Scientist: The target is a bacterial SCP orthologue domain-containing protein from Actinomycetes.

Target sequence: MTESSLDNARAALERVRSYAEHPDTTPKPERKLLKEAVKLSVGEIGVRAPGHSVELRVPPYAAVQCIEGPRHTRGTPPNVVEMSPLVWLRCALGLQTFADGLATGEISASGNRAAEVGMHLPI

Starting minibinder: DERRRRREELERLYRYFQRLFWRYFMEYYERTGRRDDEGDDEEEEEEEREFERLYELLQRLYRRYRALQ

In silico complex, binder last:
Amino acid sequence: MTESSLDNARAALERVRSYAEHPDTTPKPERKLLKEAVKLSVGEIGVRAPGHSVELRVPPYAAVQCIEGPRHTRGTPPNVVEMSPLVWLRCALGLQTFADGLATGEISASGNRAAEVGMHLPI
Amino acid sequence: DERRRRREELERLYRYFQRLFWRYFMEYYERTGRRDDEGDDEEEEEEEREFERLYELLQRLYRRYRALQ
Repeated sequence: MTESSLDNARAALERVRSYAEHPDTTPKPERKLLKEAVKLSVGEIGVRAPGHSVELRVPPYAAVQCIEGPRHTRGTPPNVVEMSPLVWLRCALGLQTFADGLATGEISASGNRAAEVGMHLPI
Repeated sequence: DERRRRREELERLYRYFQRLFWRYFMEYYERTGRRDDEGDDEEEEEEEREFERLYELLQRLYRRYRALQ
């Protein structure tokens, strides 16, 4: 992981911080800004925790395979984490914990290892 | 009982649409995620909005399923 890629991800996240903090009262940013923030921050998970054991999905902007370990074994549940861009951005910025998102249902996780994504947050 | 049956039906429905949504999204993502030009045209933006709307509906279904747990 290089400092420049992390710096880029953090800069993109800062451009959408006001929206993530106050989504009900802050105008939604332009699509390009949201897309960039999500793609760069999701990509940092792939850099920070490379692997193919868990798939992190943030539709419609990004998906990455991450976390070291065996590939999904046929006949067992895949390790998948899904959430909206807003929920992802809040977790990436440290405004919401991954565990709280799982408890509320804002984060959908399946498989035994999906929650390990939370070990790499915030960005 | 009736509550358990409804919960099981919602779970099956959610899992079905989750698989369908993801297959459709991955076909889109593989087609568009490697374009040389920026993807700023009107068709790509409309498709992304469509996926946002579909995912929001899927999440509402998920939360209703969770509320019956």

Colleague: Every structure and binding verdict here is a prediction from a modelled interface, not a measurement.

Scientist: The first candidate changes Q to L at position 18, in the binder's first helix, where glutamine hydrogen-bonds to the target's E82. Would it hold the target more firmly?

Colleague: No, less firmly, by prediction, so the starting design stays. The model finds no reliable placement for this binder. Leucine cannot donate a hydrogen bond, so E82 probably loses a useful partner.

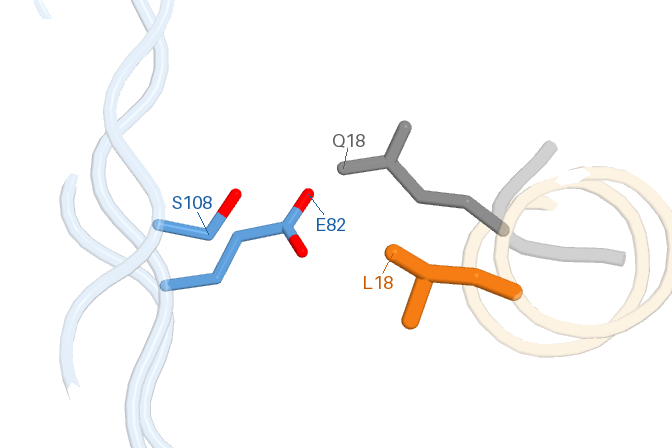
Q to L at position 18 near target E82 and S108, with the old side chain gray, the new one orange and target residues blue. Dashes in these pictures mark polar contacts in a single prediction; the description keeps to bonds found in a majority of the models.

Scientist: Does T to V at position 32 bind more tightly? That first-helix threonine has no consistent contact with the target.

Colleague: Yes, it is predicted to bind more tightly, and becomes the best design so far. Valine makes no consistent contact either, but a backbone hydrogen bond appears between binder R35 and target K39. Any benefit is probably indirect, perhaps through local packing.

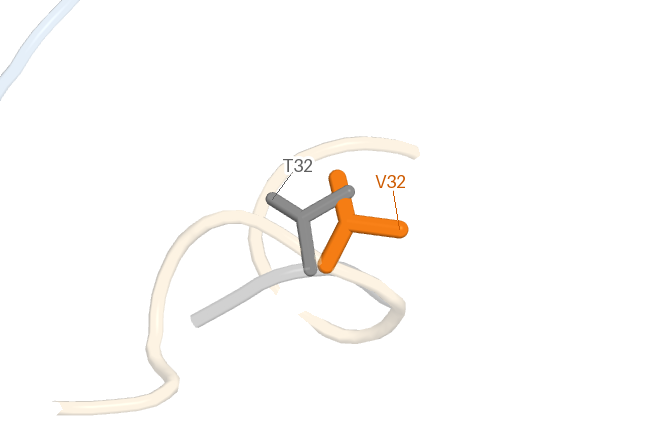
T to V at position 32, with no target residue near enough to draw.

Scientist: Next come D to A at position 40 and Y to L at position 55. The loop aspartate forms a salt bridge with target K35. The second-helix tyrosine rests against target P59, E82, M83 and S84 and hydrogen-bonds to the M83 backbone. Should this bind worse?

Colleague: Yes, far worse in the prediction, and neither mutation is kept. No dependable arrangement of the complex emerges. Losing the charge, the broad ring or both could be responsible; this candidate cannot separate them.

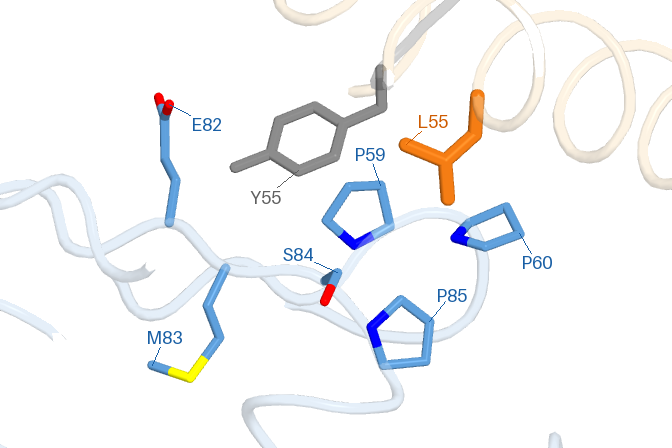
Y to L at position 55, with target P59, P60, E82, M83, S84 and P85.

Scientist: How would you categorise D to E at position 40, lengthening the residue that pairs with target K35?

Colleague: Affinity-neutral, as computed, so aspartate stays. Glutamate lies against target R31 instead of bridging to K35. That particular bridge seems dispensable, at least while an acid remains near these basic residues.

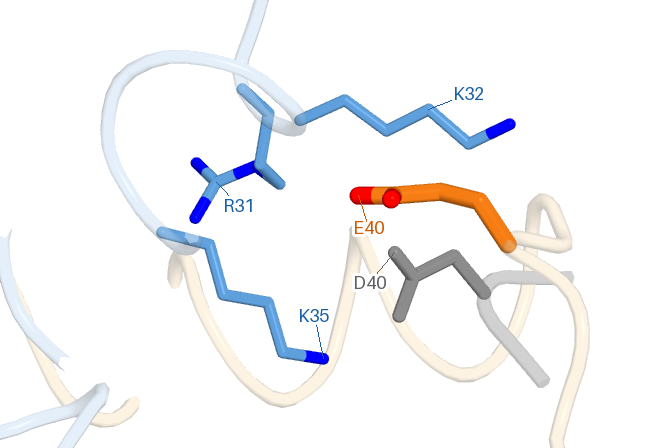
D to E at position 40, with target R31, K32 and K35.

Scientist: Would Y to F at position 55 give a firmer hold? It removes the hydroxyl from the tyrosine that covers target P59, E82, M83 and S84 and bonds to the M83 backbone.

Colleague: Yes, the predicted hold is firmer, making this the best design so far. Phenylalanine covers the same four residues without the hydrogen bond. Binder Q59 gains a bond to target S108, while binder R35 loses its bond to target K39. The ring seems to be what matters, and the hydroxyl may not have repaid the cost of shedding its water.

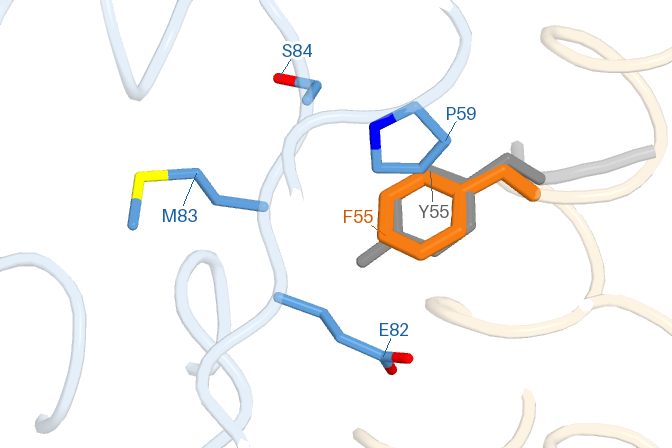
Y to F at position 55, with target P59, E82, M83 and S84.

Scientist: In the first helix, binder Y14 hydrogen-bonds to target S108. Is binding tighter with Y to R at position 14?

Colleague: No, predicted binding is much weaker, and tyrosine stays. Arginine finds no lasting contact, and the hydrogen bonds from binder E52 to target Y61 and binder Q59 to target S108 disappear. A rigid ring probably positions its bonding group better than a flexible side chain does.

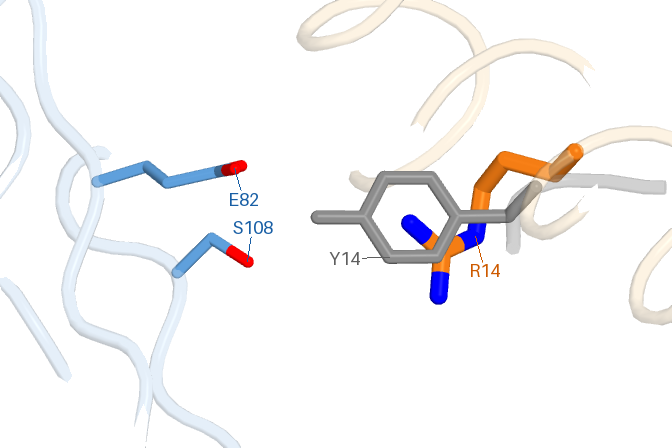
Y to R at position 14, with target E82 and S108.

Scientist: Should R to E at position 63 bind worse? That second-helix arginine leans on target G105.

Colleague: Yes, it is expected to bind far worse, so it is dropped. Glutamate has no steady partner. Although binder Y29 gains contact with target A63, binder Q59 loses its bonds to target E106 and S108, and binder R66 loses its bond to target L102. A shorter, negative side chain near target E106 may unsettle this end of the helix.

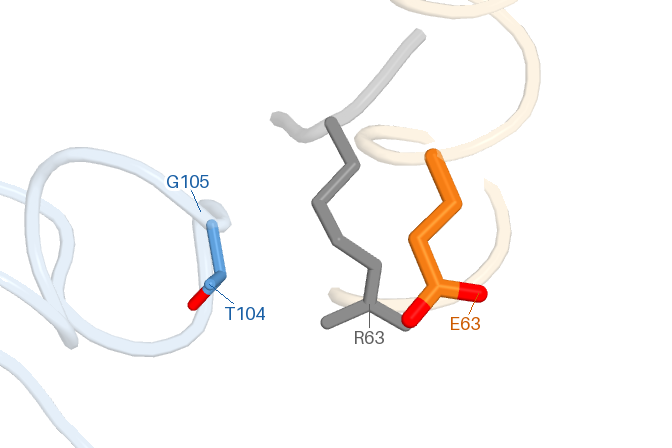
R to E at position 63, with target T104 and G105.

Scientist: Categorise two second-helix mutations together: F to L at position 51 and Q to M at position 59. The phenylalanine only grazes target P60, and the glutamine hydrogen-bonds to target S108 and the E106 backbone.

Colleague: Predicted to be affinity-enhancing, and both enter the best design so far. Leucine settles against P60, and methionine lies along target E106, I107 and S108, though binder E44 loses its salt bridge to target K35. Closer nonpolar packing plausibly outweighs the lost polar bonds, but neither mutation can be credited alone.

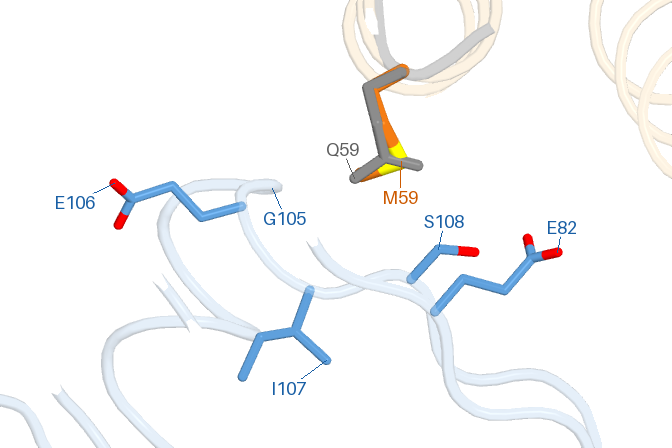
Q to M at position 59, with target E82, G105, E106, I107 and S108.

Scientist: Binder E38, in the loop, just brushes target K32. Would E to D at position 38 hold more firmly?

Colleague: No, about as firmly as before in the model, so glutamate stays. The shorter aspartate makes no persistent contact, but there was apparently little to lose.

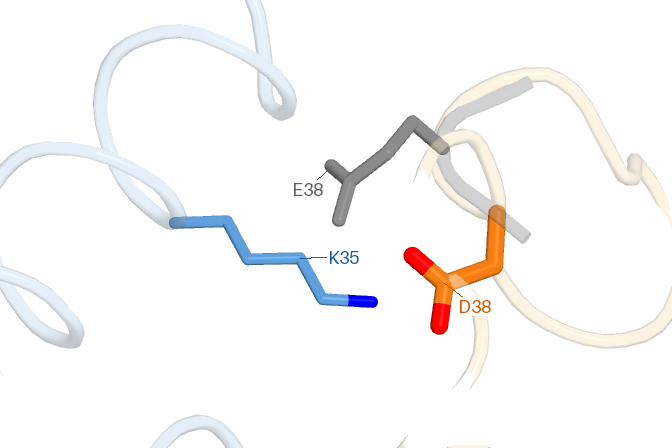
E to D at position 38, with target K35.

Scientist: Does W to L at position 22 tighten binding? This first-helix tryptophan spans target E55, R57 and A63.

Colleague: No, computed binding is essentially unchanged, and tryptophan is retained. Leucine reaches only R57, which binder F25 now touches too. That neighbour may make up for the smaller side chain.

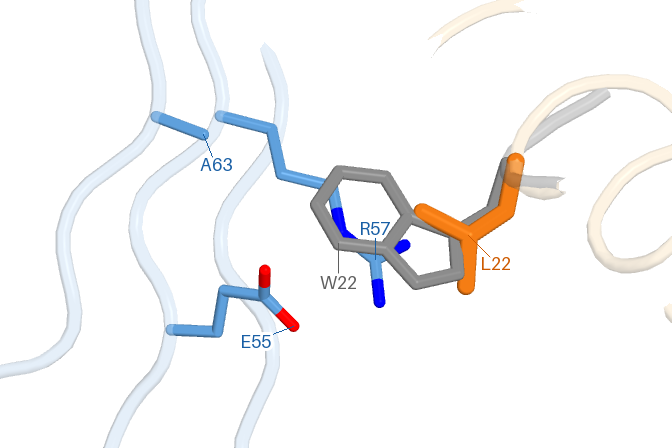
W to L at position 22, with target E55, R57 and A63.

Scientist: Further along that helix, tyrosine sits against target A62. Should Y to L at position 29 bind worse?

Colleague: No, it should bind better, according to the prediction, and is now the best design so far. Leucine keeps the A62 contact, binder F25 also reaches A62, and binder E44 regains its salt bridge with target K35. A smaller nonpolar side chain may let the helix seat more snugly against this alanine.

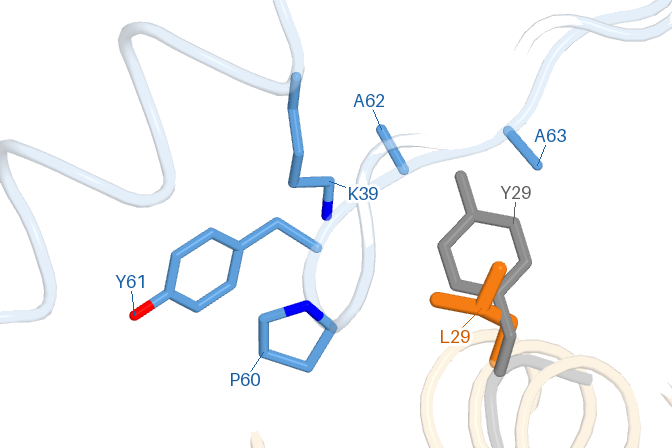
Y to L at position 29, with target K39, P60, Y61, A62 and A63.

Scientist: Where would you place F to E at position 55, replacing the ring over target P59, E82, M83 and S84?

Colleague: Strongly affinity-reducing, by prediction, so phenylalanine stays. Glutamate touches only P59 and E82, bringing two negative charges together. Binder Y14 and Q18 lose contacts with E82, and binder E45 loses its bridge to target R31. Repulsion and lost packing probably both contribute.

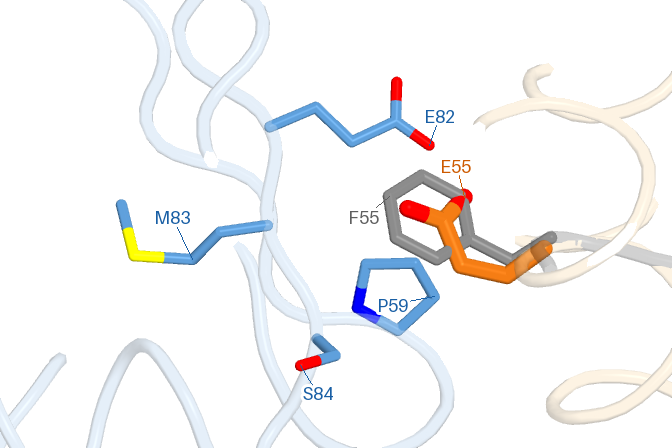
F to E at position 55, with target P59, E82, M83 and S84.

Scientist: Would the grip be firmer with E to L at position 52? This second-helix glutamate lies against target P60 and hydrogen-bonds to target Y61.

Colleague: No, the modelled grip is about the same, and the mutation is not kept. Leucine only skims target P59 and P85. Binder R15 gains a hydrogen bond to target S110, and binder E44 replaces E45 in bridging to target R31. The gains and losses may cancel.

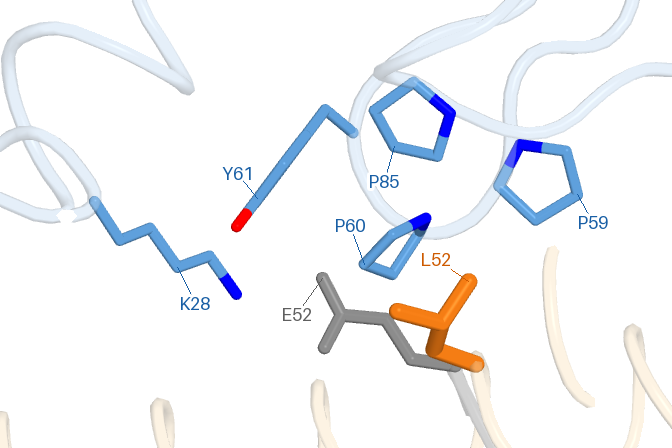
E to L at position 52, with target K28, P59, P60, Y61 and P85.

Scientist: Does Y to F at position 28 bind more tightly? That first-helix tyrosine makes only glancing contact with target P60.

Colleague: No, predicted binding is essentially unchanged, so tyrosine stays. Phenylalanine touches P60 just as lightly. Binder E44 again takes over target R31 from E45, and binder E52 loses its bond to target Y61. The hydroxyl seems unimportant at this edge.

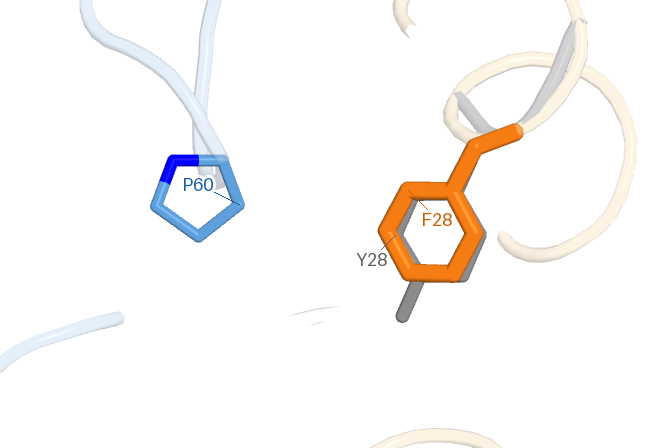
Y to F at position 28, with target P60.

Scientist: Should W to E at position 22 bind worse, with an acid replacing the ring on target E55, R57 and A63?

Colleague: No, it is predicted to bind about the same, and tryptophan remains. Glutamate forms a salt bridge with R57 but sits near the like-charged E55. Binder F25 gains contact with R57 and A63, and binder M26 with A63, while binder Y14 and Q18 lose contacts with target E82. As with leucine, neighbours may compensate for the missing ring.

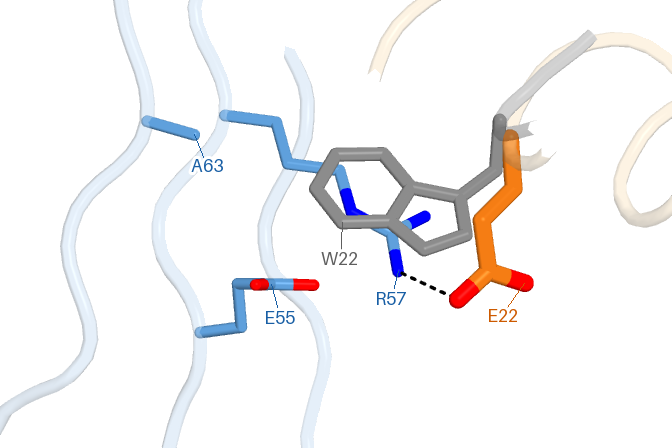
W to E at position 22, with target E55, R57 and A63.

Scientist: Categorise R to K at position 66. Near the second helix's end, this arginine hydrogen-bonds to the backbone of target L102 and A103.

Colleague: Affinity-neutral in the prediction, so arginine stays. Lysine rests against target A103 and G105 without those bonds. A long, positive side chain may be enough here, where the target's helix ends and exposes backbone carbonyls.

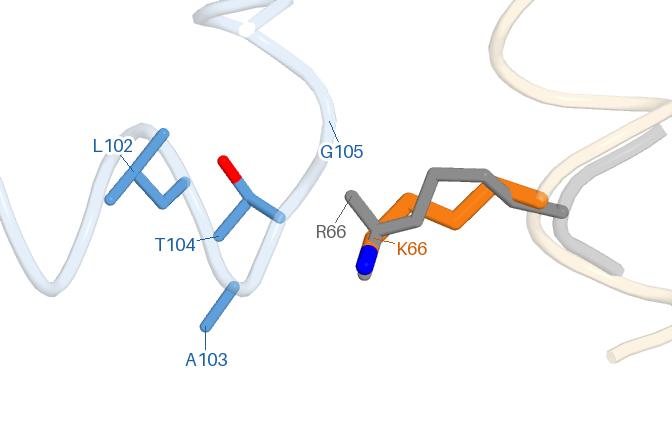
R to K at position 66, with target L102, A103, T104 and G105.

Scientist: Which design comes out best overall?

Colleague: The one carrying Y to L at position 29, T to V at position 32, F to L at position 51, Y to F at position 55 and Q to M at position 59. It is predicted to bind far better than the start, with a confidently modelled interface.

Final sequence: DERRRRREELERLYRYFQRLFWRYFMEYLERVGRRDDEGDDEEEEEEERELERLFELLMRLYRRYRALQ

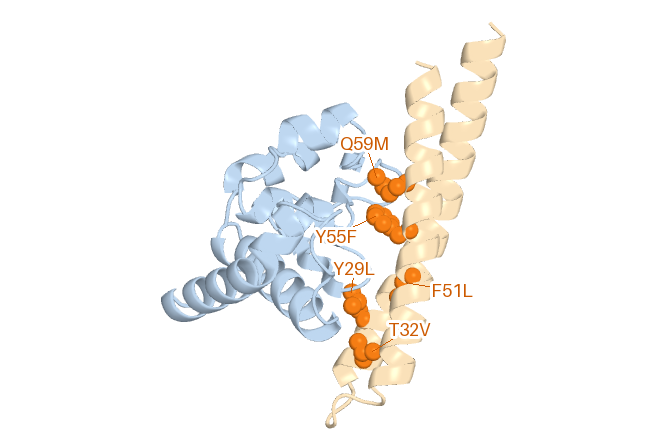
The whole final complex, with the target pale blue, the binder pale orange and side chains that differ from the start as orange spheres.

Scientist: So what does this target want from a binder?

Colleague: The predictions favor nonpolar packing around target P59 to A62, supplied by binder F21, F25, L29, L51 and F55. Position 55 does best with phenylalanine among the residues tried, and position 29 prefers leucine to tyrosine. Methionine at 59, along target E106 to S108, is favored in combination with leucine at 51. Valine at 32 helps without a steady contact.

They also favor keeping polar partners, binder Y14 and Q18, for target E82 and S108, and arginine at 63 against target G105. Binder D41, E44, E45 and E48 pair with the target's basic R31, K32 and K35, though individual bridges shift between candidates. Binder positions 22, 28, 38, 40, 52 and 66 tolerate the single mutations tried. The predictions argue against leucine at 18 and, most strongly, arginine at 14 or glutamate at 55 or 63.